# Side-chain replacements in a minibinder against bacterial thioredoxin

Target, bacterial thioredoxin: MATELNKTTFKSEIIDAKANALVDFYAPWCGPCRMMGPIIDSLAAKFPNAKIVKVNIDESPEIAEAYNVSVIPTLVFFKGGEAVNTQVGVVAEAELAKQIQEML

Starting binder, 80 residues: MEKKYRFIVDLEMIDLKTGERSYAAMFGKITKKELIRRIRELANNPNYSAEVLGMRVEDYDGDIDVDELEDEFREILRER

In silico complex, binder last:
Amino acid sequence: MATELNKTTFKSEIIDAKANALVDFYAPWCGPCRMMGPIIDSLAAKFPNAKIVKVNIDESPEIAEAYNVSVIPTLVFFKGGEAVNTQVGVVAEAELAKQIQEML
Amino acid sequence: MEKKYRFIVDLEMIDLKTGERSYAAMFGKITKKELIRRIRELANNPNYSAEVLGMRVEDYDGDIDVDELEDEFREILRER
């Protein structure tokens, strides 16, 4: 449901596009990330006009490094292609939905 | 030359504005010195407090005392 970005697609879809987006930084081995994954997928379905994506930090360590992500899950909100807010740990769907609506 | 290890540190995080608890993991393929620096950086973060729930080192040959390092991290984070 939520699209996974790599180095190339992150550059084109977030940075070059100057996107407003929510990015979920995760890894498959991360237990708390498995709790966040279904929440992100649900929100992507609820807000089809919002850019809600995920980045696997094992496959794209360069992106994690660029945004100083050393703890996961980490949710980063982008505005105009720039990171503007960071939340660490699992976040409730209702709280994220409110923040997504404010971002739009 | 400092050896790099694949560290995973399981954390309970508390958002200091809301009081909400959540779980997270600190990760990296980094030196022990760099991991300690990152734990100290987390201890000084004004937005969160954290507690170590456990840690593991992947692909190592037993040359680190993981329990002692974990205890050191608990002490660093307890300063809050």

The site comprises the target's W29, C30 and P32, a loop carrying S70, V71 and I72, and the stretch from V88 to V90. The binder's second strand pairs with that loop through backbone hydrogen bonds, A25 to target I72 and F27 to target S70. Its other strands and first helix supply flanking contacts.

All structures and binding effects here are computed predictions, not measurements. Each variant is built on the best design so far, the incumbent, and compared with it.

## A25P, M26K and F27Y

With A25P, M26K and F27Y, the binder's predicted hold loosens sharply. All three sit in the pairing strand, and no reliable bound arrangement remains. Proline lacks an amide hydrogen and may disrupt pairing with target I72, though its effect is not isolated.

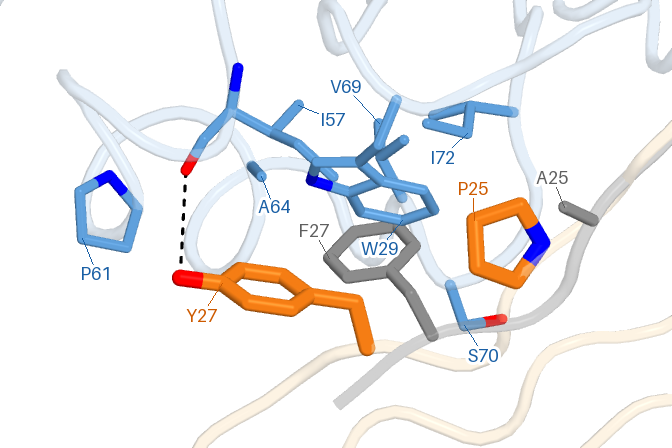
F27Y and A25P near target W29, S70 and I72, with old side chains gray, new ones orange and target residues blue. In every panel, a dashed line is a polar contact in that particular model; the text counts only contacts that most of the models share.

## A24E and F27N

The way I see it, A24E with F27N is a large loss for predicted binding, leaving the binder's placement uncertain. Binder F27 ordinarily lies against target W29, I57 and V69 through I72, while A24 grazes nearby nonpolar residues. Polar replacements probably suit this surface poorly.

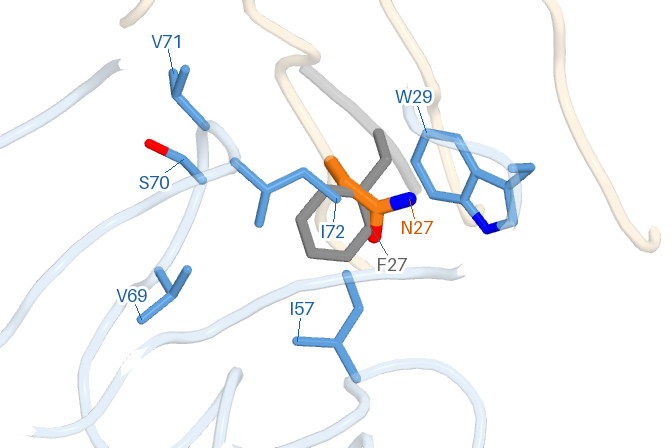
F27N beside target W29, I57 and I72.

## I8T, R38L and R56T

Engineered into the incumbent, I8T, R38L and R56T are predicted to weaken binding greatly. Beforehand, binder I8 rests on target W29, R56 skims it, and helix residue R38 meets target S70. Afterward no convincing complex emerges, suggesting that residues outside the pairing strand also matter.

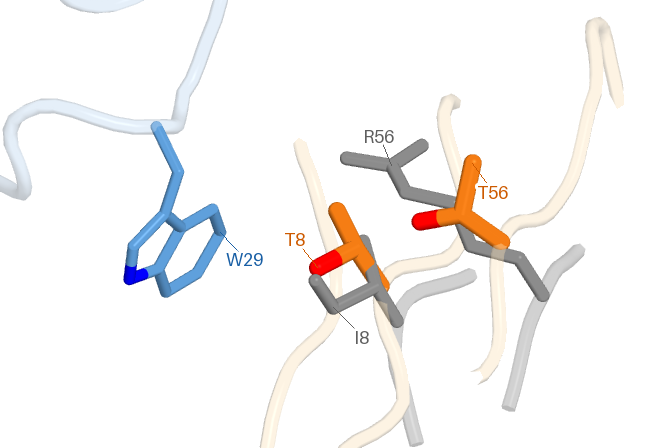
I8T and R56T around target W29.

## M13A and S22Y

M13A with S22Y is likely a setback. Alanine, in the first strand, gives up methionine's contact with target V88, and tyrosine only brushes the stretch where serine sat closely. Binder Y48 also loses target V88, and R38 loses target S70, so the disturbance appears to spread.

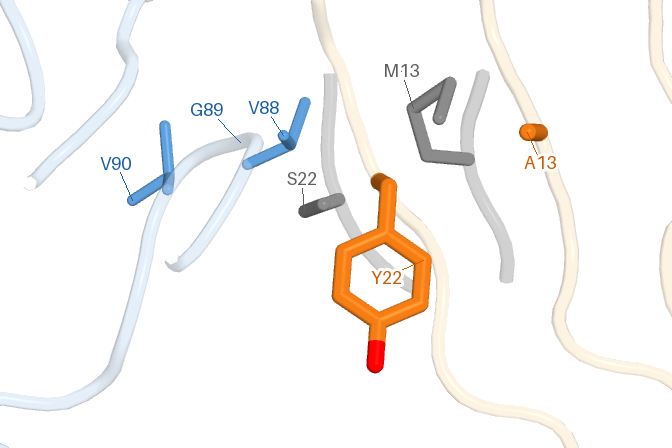
S22Y and M13A near target V88, G89 and V90.

## S22E and F27S

With S22E and F27S, the modelled grip loosens. Glutamate hardly reaches target G89 and V90, and serine keeps only target W29 among phenylalanine's partners. The lost nonpolar coverage and backbone bond to target S70 plausibly contribute.

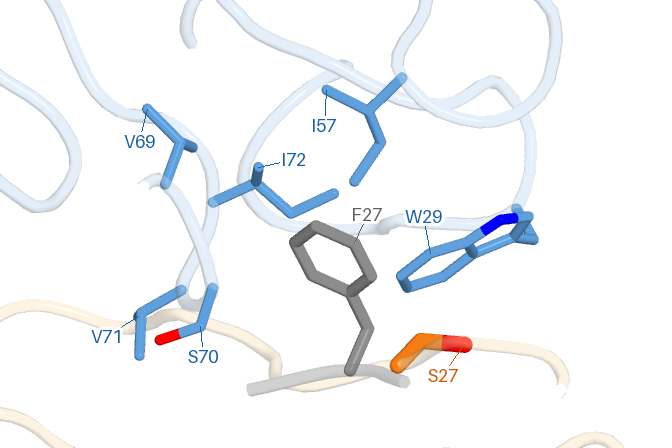
F27S facing target W29, S70 and I72.

## I14T and Y23P

I read I14T with Y23P as a gain for predicted binding, and both carry forward. Binder position 14 stays off the interface, proline takes over tyrosine's contact with target P32, and binder S22 gains a hydrogen bond to the target's V90 backbone. Proline's restricted backbone may position its neighbor, but T14 could also contribute.

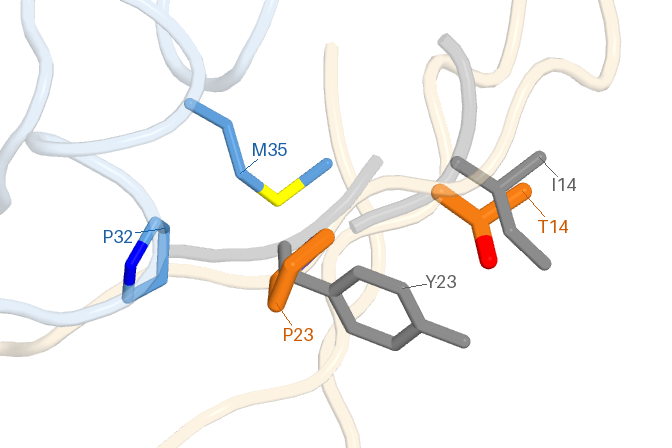
Y23P and I14T, with target P32 and M35.

## S22E and A25R

Introduced into the new incumbent, S22E and A25R weaken computed binding severely, and the binder has no dependable placement. Glutamate replaces the serine bonded to target V90, and arginine replaces an alanine against target W29. Long, charged side chains may be hard to fit at both places together.

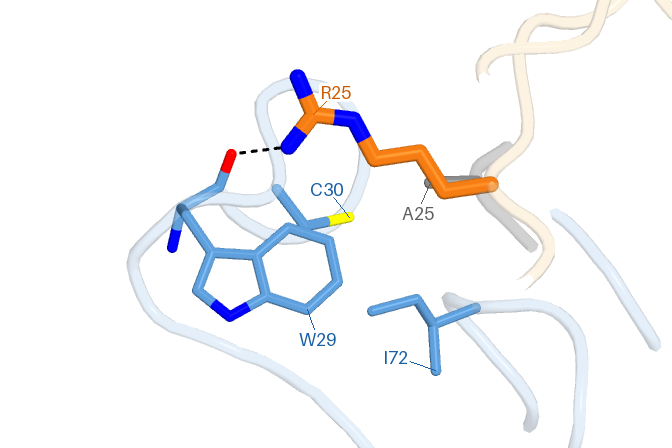
A25R near target W29, C30 and I72.

## P23Q, A25F and F27N

P23Q, A25F and F27N are likely a major setback. Glutamine retains target P32, and F25 spreads across target W29, C30 and P32, but N27 keeps only W29. Binder I8 also leaves W29, and S22 loses its hydrogen bond. The added contact at 25 apparently cannot offset these losses.

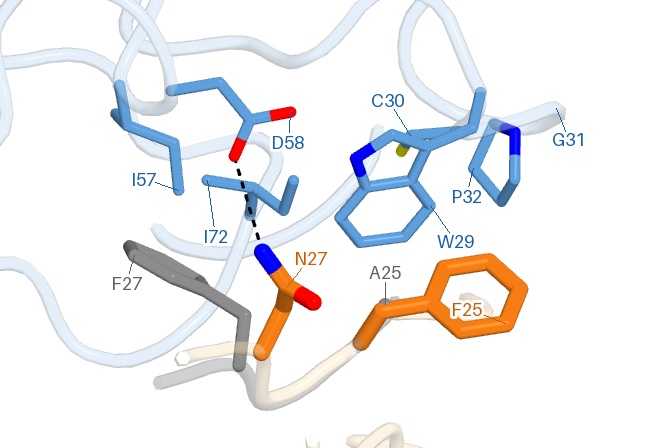
F27N and A25F among target W29, C30, P32 and I57.

## I8N, S22Y and A24I

With I8N, S22Y and A24I, the expected hold slackens greatly. Asparagine still meets target W29 and isoleucine settles against target V71, but tyrosine loses target V90. Binder R6's salt bridge to target D58 disappears, as does Y48's hydrogen bond to target V88, perhaps because added bulk shifts the binder.

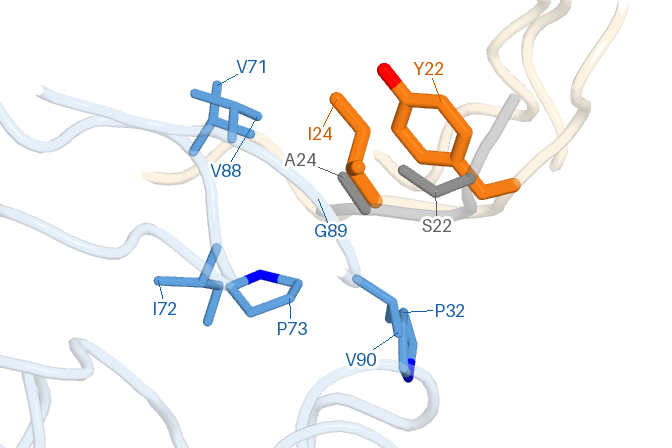
A24I and S22Y near target V71, G89 and V90.

## M26P, F27W and Y48M

To my eye, M26P, F27W and Y48M amount to a heavy loss for predicted binding. The original residues engage target V71, S70 and V88 respectively, whereas the variant yields no trustworthy complex. Proline could distort the strand, tryptophan could crowd the site, and methionine lacks tyrosine's hydroxyl.

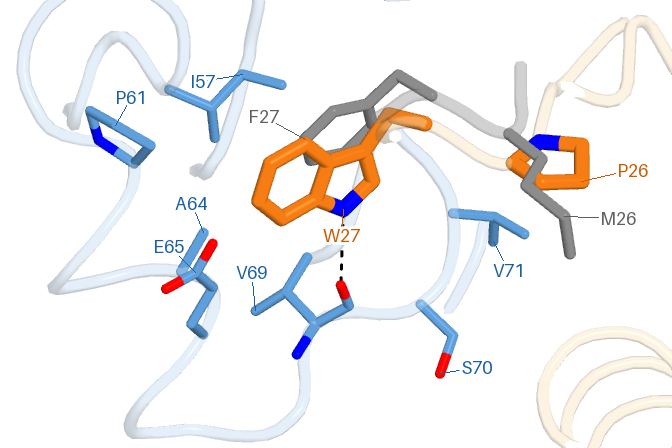
F27W and M26P beside target I57, S70 and V71.

## P23Y and A25E

Built into the incumbent, P23Y and A25E roughly preserve modelled binding and are not kept. Tyrosine still meets target P32, although binder S22 loses its hydrogen bond. Glutamate trades target W29 for C30 and P32 while staying paired with I72, so a charge at 25 can evidently be accommodated.

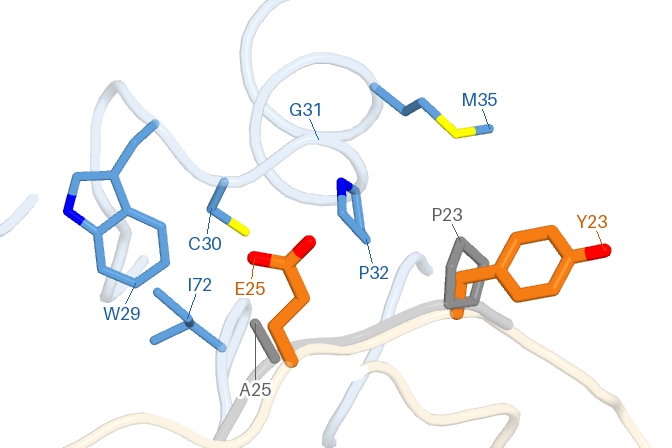
A25E and P23Y near target C30, P32 and I72.

## L11F and P23H

L11F with P23H is likely a serious setback. Binder position 11, in the first strand, loses its glancing contact with target V71, while histidine keeps target P32. These small contact changes do not explain the size of the drop.

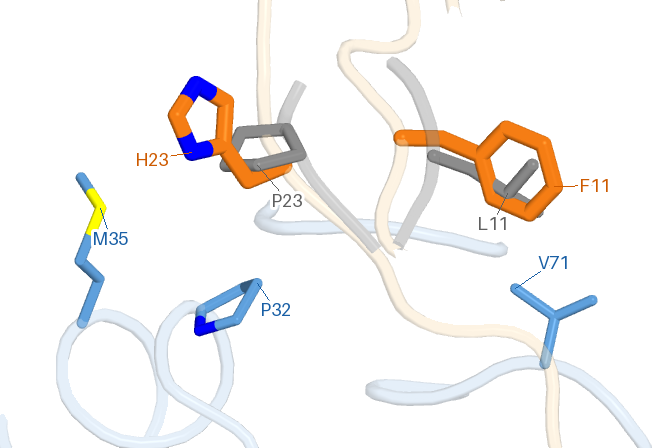
P23H and L11F, with target P32, M35 and V71.

## I8L, R21E and A25I

With I8L, R21E and A25I, the predicted hold tightens, and all three join the incumbent. Leucine maintains contact with target W29, and binder position 21 remains off the interface. Isoleucine extends alanine's reach from target W29 to C30 and P32, keeping the backbone bond to I72. Fuller nonpolar coverage is a plausible cause, though no variant isolates it.

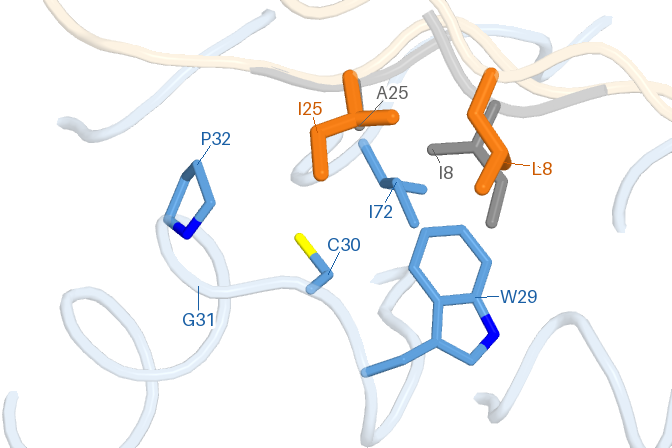
A25I and I8L against target W29, C30 and P32.

## M26F, F27T and R38L

As I see it, M26F, F27T and R38L are a large loss for computed binding. F26 adds contact with target S70, while L38 nearly lets go of it. Threonine keeps the backbone bond but loses target I57, V69 and V71, suggesting that strand pairing alone is insufficient.

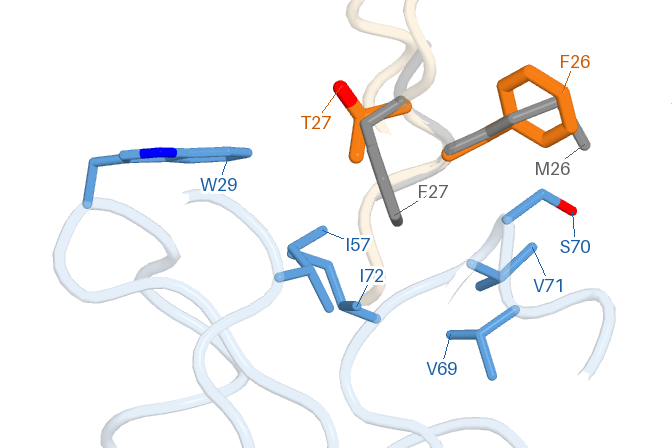
F27T and M26F beside target I57, S70 and V71.

## R38K and E58P

Placed in the incumbent, R38K and E58P leave predicted binding about the same, and neither is retained. Lysine, long and positive like arginine, still lies against target S70. Binder loop position 58 has no lasting target contact either way.

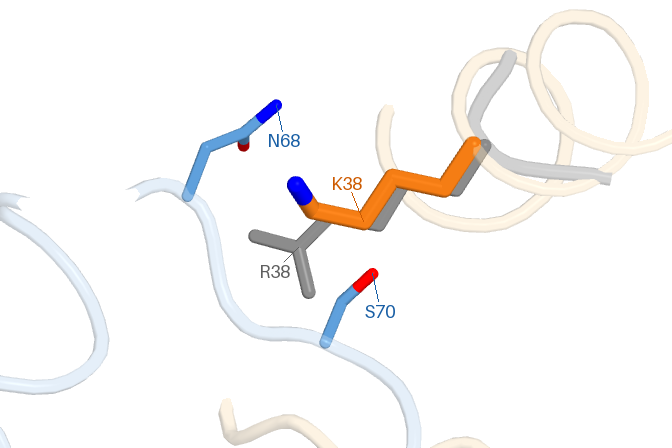
R38K near target N68 and S70.

## D63K and F73A

D63K with F73A is likely an improvement, and both carry forward. Binder position 63 lies in a loop and 73 in the second helix. Neither engages the target consistently before or after, so the contacts offer no explanation.

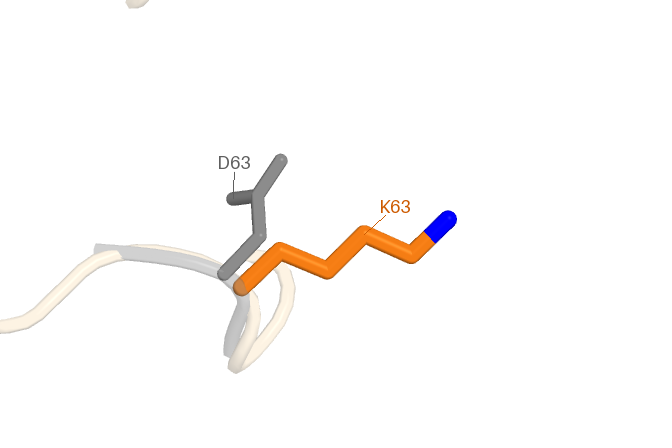
D63K, with no target residue close enough to draw.

## I25V and M26S

With I25V and M26S, the computed hold loosens. Valine no longer reaches target C30, serine only grazes target S70 and V71, and binder L11 loses its contact with V71. Shortening both side chains probably leaves this nonpolar surface less well covered.

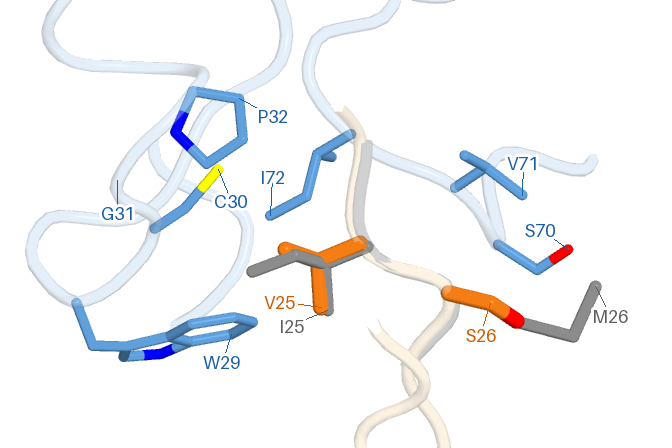
I25V and M26S near target C30, P32 and V71.

## L8M, I25L and F27V

I take L8M, I25L and F27V as a loss for predicted binding. Methionine keeps target W29, leucine loses target P32, and valine retains only W29 and the backbone bond to target S70. Binder R6 gains a salt bridge with target D58, apparently too little to compensate.

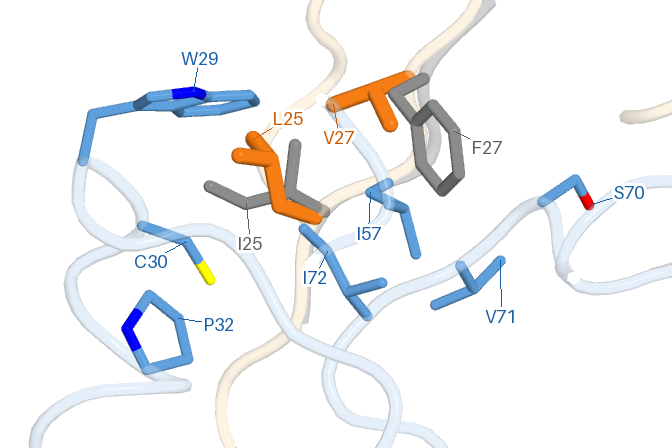
I25L and F27V among target W29, P32 and I57.

## The resulting design

The overall best design carries I8L, I14T, R21E, Y23P, A25I, D63K and F73A. It is predicted to bind far better than the start, with a confidently modelled interface that also includes a hydrogen bond from binder E41 to target N68.

Final sequence: MEKKYRFLVDLEMTDLKTGEESPAIMFGKITKKELIRRIRELANNPNYSAEVLGMRVEDYDGKIDVDELEDEAREILRER

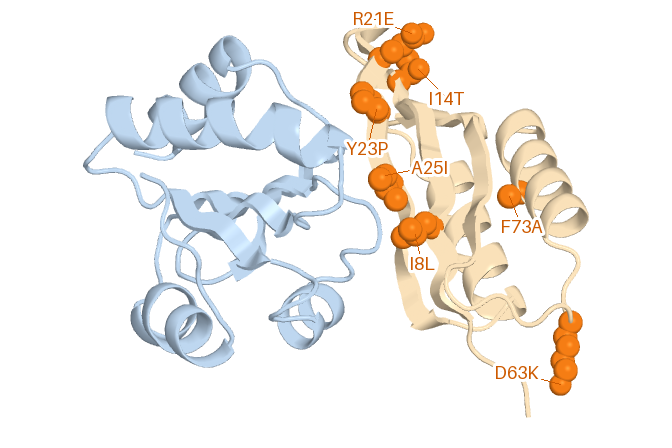
The final complex, with the target pale blue, the binder pale orange and side chains that differ from the start as orange spheres.

## What this target wants

The predictions favor a binder strand paired with the backbone of target S70 and I72 and lined with nonpolar side chains: isoleucine at 25 over target W29, C30 and P32, methionine at 26 on target V71, and phenylalanine at 27 reaching target W29, I57 and the loop. Every variant replacing F27 fares worse, though always alongside other replacements.

Around that core, they favor a small hydrogen-bonding serine at 22 by target V90, proline at 23 on target P32, an aliphatic residue at 8 on target W29, and a long basic one at 38 by target S70. Binder L11 helps cover target V71, while M13 and Y48 cover target V88.

They disfavor combinations that put proline at 25 or 26, enlarge 22 or 24, or shrink the nonpolar side chains at 25 through 27. Because every variant changes several residues, each single-position preference remains an inference.